The surface this binder covers is built mostly from helices, which present a patch of aromatic and aliphatic side chains bordered by strands, loops and several charged groups. It belongs to a glutathione S-transferase N-terminal domain-containing protein from Sphingomonadaceae, and the binder is a helical miniprotein of 63 residues.

Target sequence: MNMSEFRPVLYLKASCPFCLKVAAFLCEADLLDGCDMREFWPGDEREQPIRAELAAHLETVTLPAMQYAPDAYMTESDAIIQHFAEQSGIDPDALPFFQYVVSGPMRRMREQFMEIRRLSQEAVPVA

Starting binder: SEEEEIERRAKEIYEKNKDKSYEEIHEIFFGLLLLAMFGGFPSPPNEVKRVMKIYKIVIKLKQ

Folding the sequences together gives this model.
Amino acid sequence: MNMSEFRPVLYLKASCPFCLKVAAFLCEADLLDGCDMREFWPGDEREQPIRAELAAHLETVTLPAMQYAPDAYMTESDAIIQHFAEQSGIDPDALPFFQYVVSGPMRRMREQFMEIRRLSQEAVPVA
Amino acid sequence: SEEEEIERRAKEIYEKNKDKSYEEIHEIFFGLLLLAMFGGFPSPPNEVKRVMKIYKIVIKLKQ
């Protein structure tokens, strides 16, 4: 099979900031129309079939995920973005909206998640 | 049409915000993306796509 003719399949979870980051990047870069999308809201009827498909190919199922070749899957939002950047020759650092997102609100959101995680670990007693 | 509505909306947003910096425009559009992805729409990625089409027109008009 010619790998350059394969349409990537993106698996996206609604209400997920990392999935938003991937979608926004691909839209700004004009790459999203080259992809098929499979999306779900947590708990809707689409979630279990999507997770079952991904579980057949991934040791750990996380969103966003992508099938980039017939038997090749990947996860991690930054890895997915890098994959498209390399394939297309687009520099993510040259995209002004994407740079605003990753240097500002997404960075703050990640820092808040890490602080909550740290506080939760401190609150759990260790015998 | 969908494209005509996107163009109309983009011009409306541009006119209301023509004195704002690029940074302030980006903040507005990030807020719209959060609504698209968290707001309970049937297809959040299609809403993100619509918002980003509007964004591109607004940025082009601001130049």

At the start, the binder's second helix lies across target F97 and Y100 and reaches toward target S15. A binder loop then passes target E39 and W41, and the third helix returns along target A23, C27 and E28. Nothing here is measured: the structures are computed, and the effect of each swap is inferred from how favorably the modelled interface is rated. Each mutant is made from the running best, initially the starting binder, and compared with it.

The first mutant carries K60->L in the binder's third helix, and predicted affinity increases. Neither lysine nor leucine keeps a steady hold on the target, so the contacts do not explain the gain. Leucine favors helices and may support the binder's own fold. The mutant becomes the running best.

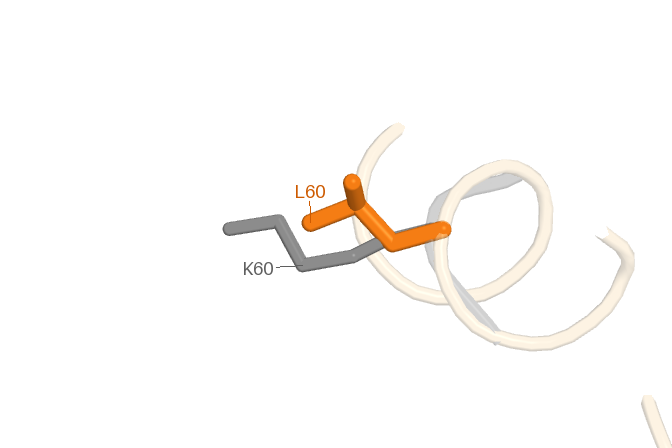
K60->L, with the old side chain in gray and the new in orange; target residues, blue in the close-ups, are too distant to appear here. The close-ups each come from a single predicted structure, whose polar contacts are dashed; the text follows the consensus of the predictions, so the two can differ.

In the second helix, F30->I is predicted to destabilize the complex greatly. Phenylalanine rests against target Y100, V101 and P105, whereas isoleucine meets F97, Y100 and V101 and no longer reaches P105. Binder E27 gains a hydrogen bond to target Y100, while binder H26 loses target P96. The shorter, branched side chain probably cannot cover the surface that the ring does, and F30 stays.

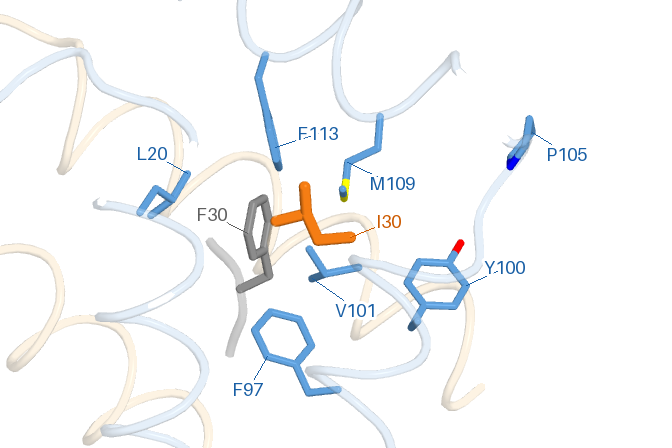
F30->I among target residues including F97, Y100, V101 and P105.

With F38->V, at the end of the same helix, predicted affinity decreases sharply. The ring lies against both S15 and P17 of the target, but valine touches only S15. Aromatic rings often stack well on proline, so losing that pairing is a plausible cause. The swap is dropped.

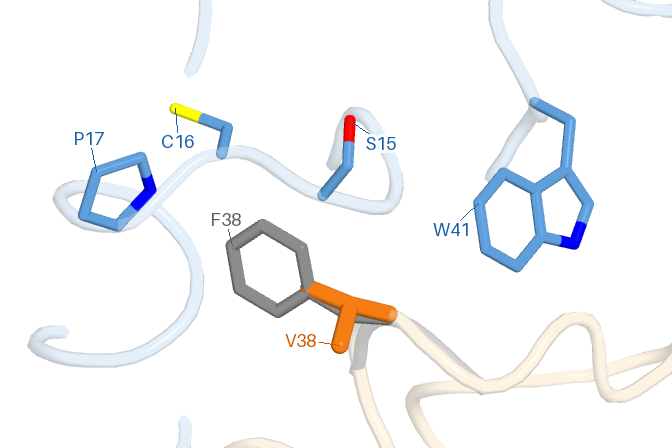
F38->V beside target S15, C16, P17 and W41.

The loop mutant S43->N scores far below the running best. Serine donates a hydrogen bond to target E39, which asparagine only grazes. Although both side chains are polar, the longer amide apparently cannot place its donor where the small hydroxyl sits. Serine is retained.

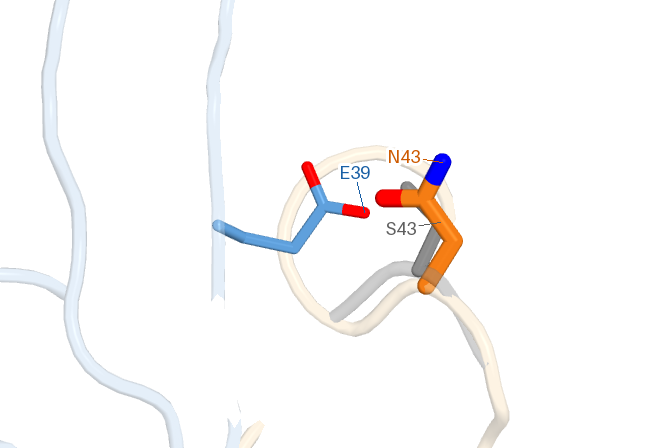
S43->N next to target E39.

Back in the second helix, F29->K is expected to hurt badly. Lysine still touches target F97, as phenylalanine does, but its neighbors rearrange. Binder F30 picks up F97, while binder H26 loses target P96, binder Y55 loses F97, and binder K56 gives up a hydrogen bond to the backbone of target C27. A flexible, charged chain seems a poor substitute within this aromatic cluster, and the swap is discarded.

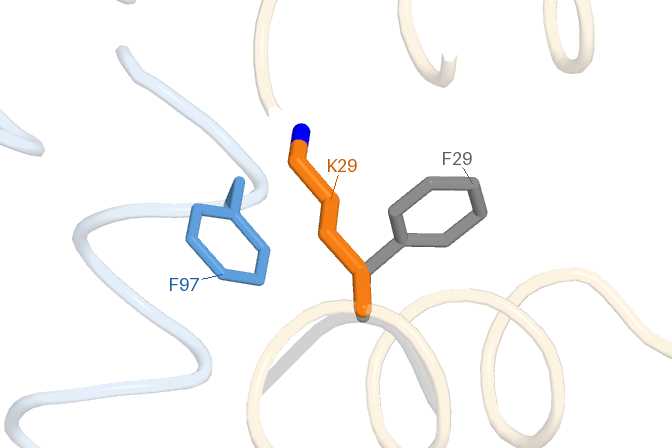
F29->K with target F97.

P45->V, near the start of the third helix, is predicted to stabilize the complex. Proline sits against L12, M37 and E39 in the target's strands. Valine keeps the last two and adds a backbone hydrogen bond to E39. Proline has no amide hydrogen, so replacing it frees a donor, which probably accounts for the gain while the side chain remains nonpolar. V45 joins L60 in the running best.

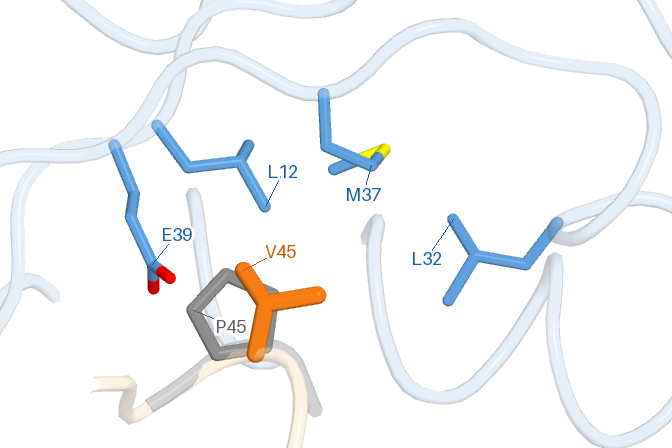
P45->V facing target L12, L32, M37 and E39.

Swapping G39->E in the binder's loop leaves predicted affinity about the same. Both residues merely brush target W41, and the added carboxylate finds no steady partner on the target. The running best keeps its glycine.

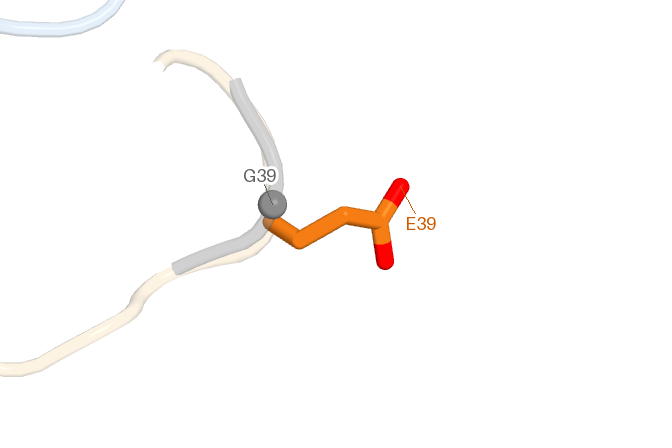
G39->E in the binder, with no target residue near enough to be drawn.

The second-helix mutant H26->V scores below the running best. Histidine spans target P96, F97 and Y100, but valine loses P96, and binder F30 also slips off Y100. Valine probably offers too little reach, and its branching close to the backbone is a poor fit for a helix. H26 remains.

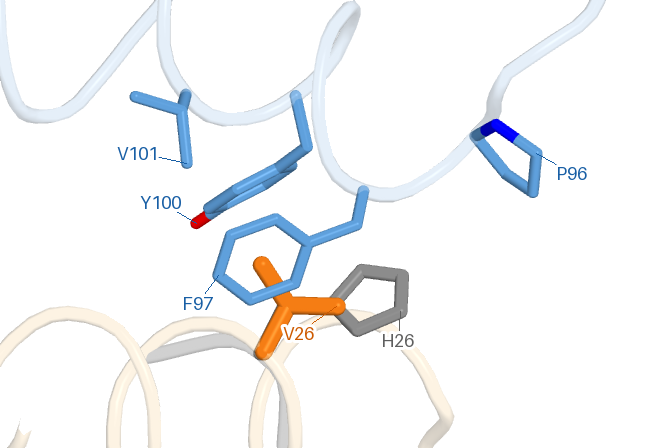
H26->V against target P96, F97, Y100 and V101.

K49->R, in the third helix, is expected neither to help nor to hurt. Either side chain leans on target L32 and forms a salt bridge with target D33. A long chain with a positive tip appears to serve equally well in both forms, so the swap is not carried forward.

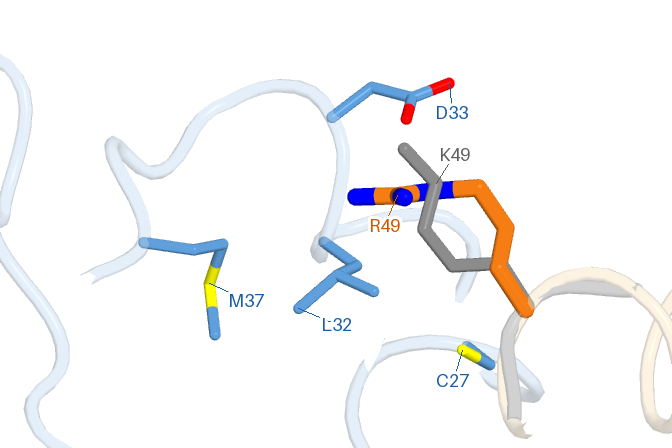
K49->R near target C27, L32, D33 and M37.

In the loop, F41->I scores about level with the running best. This position forms a hydrogen bond to target W41 through its backbone, which isoleucine does just as phenylalanine does. New contacts from binder F30 to target L20 and from binder V45 to target L12 bring no clear benefit. The ring seems dispensable here, though F41 stays in place.

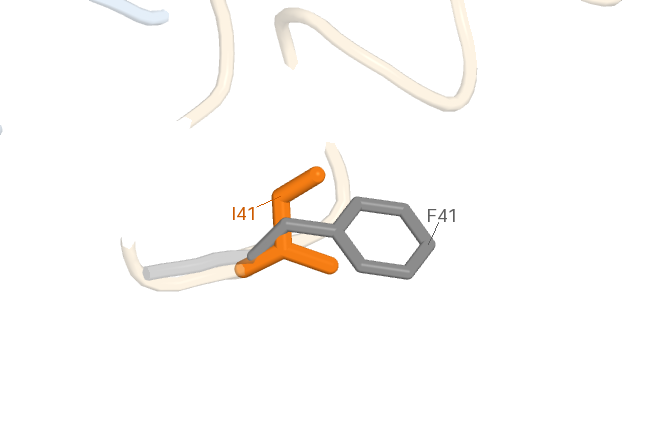
F41->I, with no target residue within drawing distance.

Its loop neighbor is swapped next, P42->G, and predicted affinity hardly moves. Proline only skims target W41 and R46. Glycine makes a backbone hydrogen bond to W41, but binder F41 loses its own bond to that residue. One bond appears simply to replace the other, and the running best is unchanged.

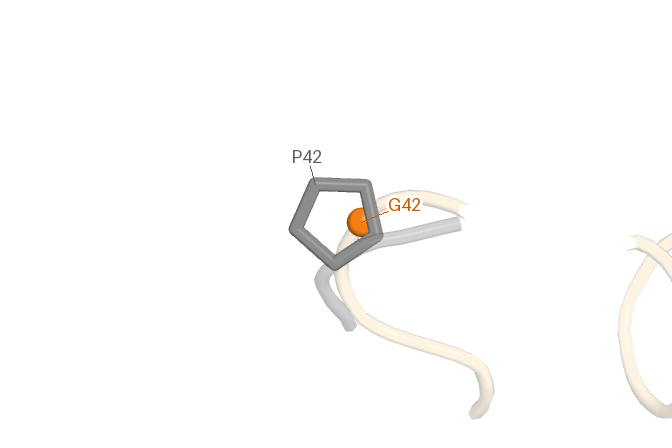
P42->G, with no target residue close enough to show.

L35->Y, in the second helix, has little effect on the predicted stability of the complex. Neither leucine nor tyrosine has a lasting contact with the target, so the larger ring adds nothing evident to the interface. Leucine is kept.

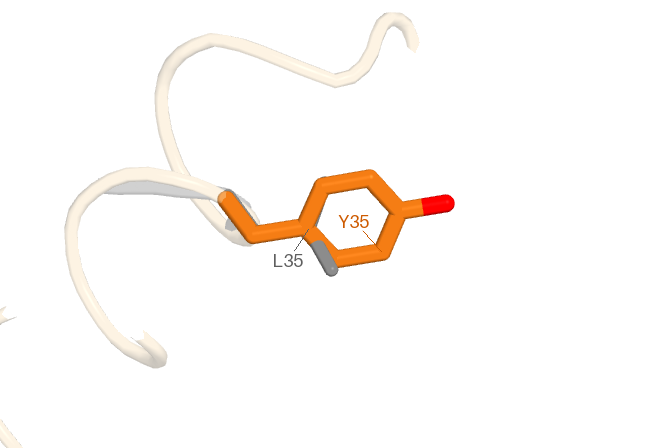
L35->Y, with the target too far away to be drawn.

At the very start of the third helix, P44->M increases predicted affinity. Proline touches target A14 and W41, while methionine lies against A14 and C19 and forms a backbone hydrogen bond to target E39. As at position 45, removing proline frees an amide in the helix's first turn, a favorable place to meet an acidic residue.

The second helix adjusts as well. Binder H26 leaves target P96 and F97 and gains a backbone hydrogen bond to Y100, binder F29 moves from F97 to Y100, and binder E27 forms a salt bridge with target R108. The gain could come from the freed backbone, the flexible nonpolar side chain or this wider shift. M44 is carried forward with V45 and L60.

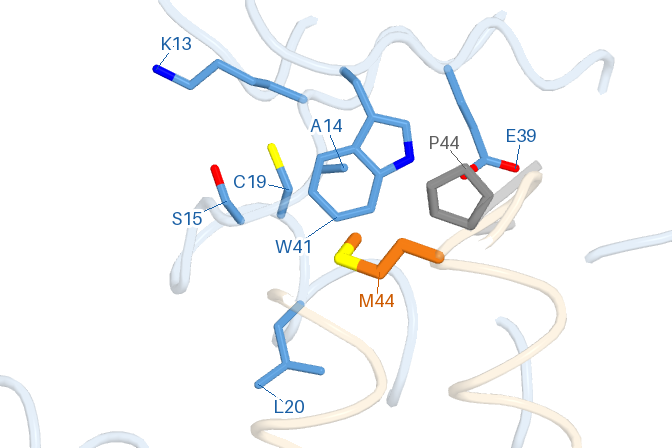
P44->M surrounded by target residues including A14, C19, E39 and W41.

On this new background, H26->A is expected to hurt. Alanine touches target F97 and Y100 but lacks the backbone hydrogen bond to Y100 seen with histidine. Binder F29 returns from Y100 to F97, and binder F30 loses both its bond to Y100 and its contact with target R108, while gaining V101. Because alanine suits helices well, the losses with both alanine and valine point to histidine's size or polarity more than to helix stability. Histidine stays.

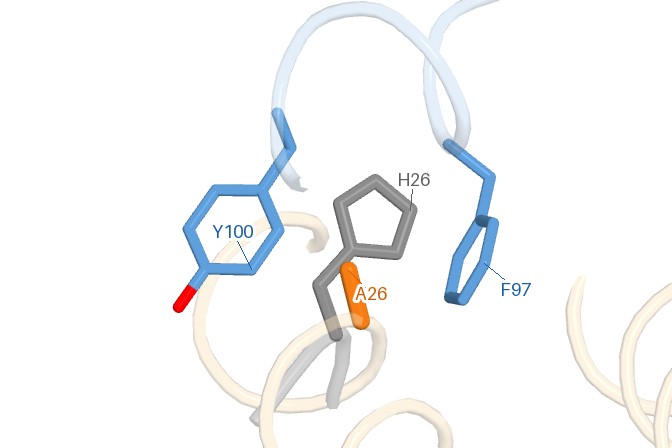
H26->A beside target F97 and Y100, with the old binder laid onto the new pose.

The mutant V45->N scores far below the running best. Valine now contacts target L32 and E39, and asparagine instead contacts target M37 and E39, keeping the backbone hydrogen bond and adding another bond to E39. Across the interface, binder H26 loses its bond to target Y100, binder F29 leaves Y100, and the salt bridge to target R108 breaks. An extra hydrogen bond evidently need not pay for putting a polar amide among nonpolar neighbors and disturbing the pose. V45 is retained.

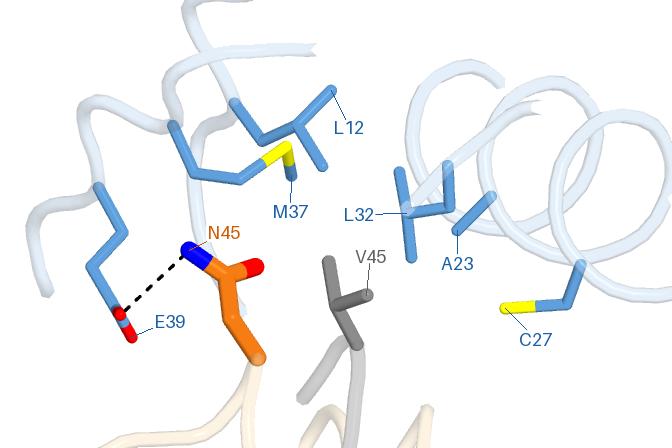
V45->N among target residues including L12, L32, M37 and E39.

Predicted affinity decreases steeply with F29->V in the second helix. Both residues touch target Y100, so the contacts alone do not account for the drop. Taken with the lysine mutant, it suggests that this position needs a broad ring, perhaps also to support the binder's own packing, and that being nonpolar is not enough. The swap is set aside.

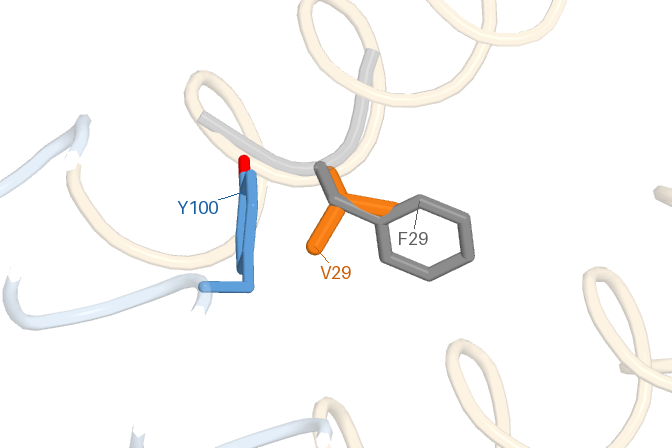
F29->V next to target Y100.

V48->F, in the third helix, is predicted to destabilize the complex. Valine nestles against target L20, A23 and A24, while phenylalanine keeps only L20 and A23. Binder H26 shifts back onto target P96 and F97 and loses its bond to Y100, binder F29 leaves Y100, and the salt bridge to target R108 is lost. The ring is probably too bulky for a spot where the helices approach closely, and valine remains.

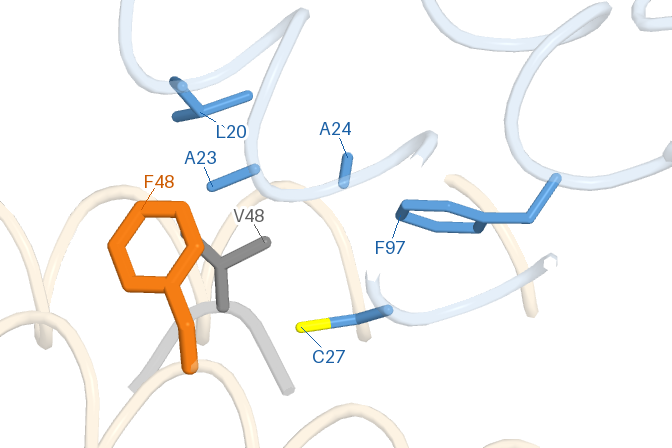
V48->F facing target L20, A23, A24, C27 and F97.

F30->I, now made in the presence of M44 and V45, scores below the running best. In this pose phenylalanine contacts target P105 and R108 and makes a backbone hydrogen bond to Y100. Isoleucine trades these for target F97, Y100 and V101, the same partners it found earlier. Binder L33 and M44 gain contact with target L20, but binder H26 loses its bond to Y100, binder F29 leaves Y100, and binder M37 loses target M109. In both backgrounds isoleucine fails to reach P105, which supports a need for the larger ring.

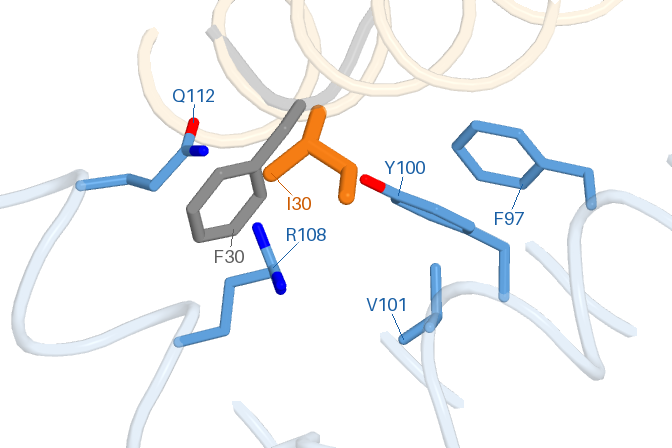
F30->I with target F97, Y100, V101, R108 and Q112, the old binder superposed on the new pose.

The best design overall combines P44->M, P45->V and K60->L. It scores far above the starting binder, and its interface is predicted with confidence.

Final binder: SEEEEIERRAKEIYEKNKDKSYEEIHEIFFGLLLLAMFGGFPSMVNEVKRVMKIYKIVILLKQ

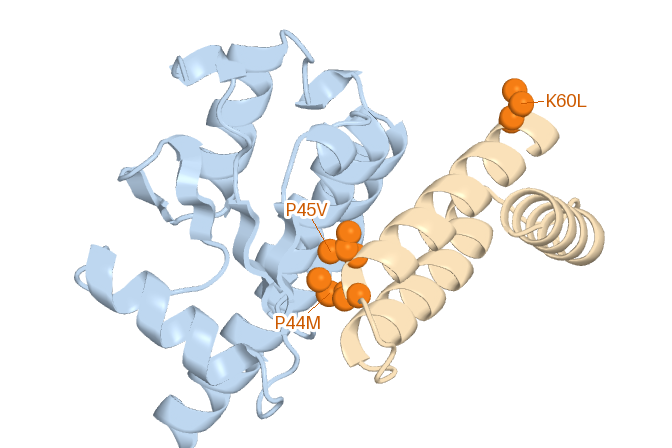
The whole final complex, with the target in pale blue, the binder in pale orange, and the swapped side chains M44, V45 and L60 as orange spheres.

The predictions favor a binder that brings large rings to this target's nonpolar surface. Binder H26, F29 and F30 gather around target Y100, with F30 extending to P105 and R108, and binder F38 sits by target S15. Smaller aliphatic residues lower predicted affinity at all of these positions, as does lysine at 29. Opposite target L20, A23 and A24 the preference reverses, and compact V48 is favored over a ring. Binder M37, M52 and Y55 add further packing, and binder E27 and K56 form salt bridges with target R108 and E28, although no swap tests these residues.

Target E39 is the main polar anchor in the models. It is best met by a small hydroxyl at binder position 43 and by nonpolar residues with free backbone amides at 44 and 45, which argues against proline at 44 or 45 and against asparagine at 43 or 45. Binder positions 35, 39, 41, 42 and 49 tolerate the swaps tried without a clear gain, and away from the interface the predictions favor leucine over lysine at position 60.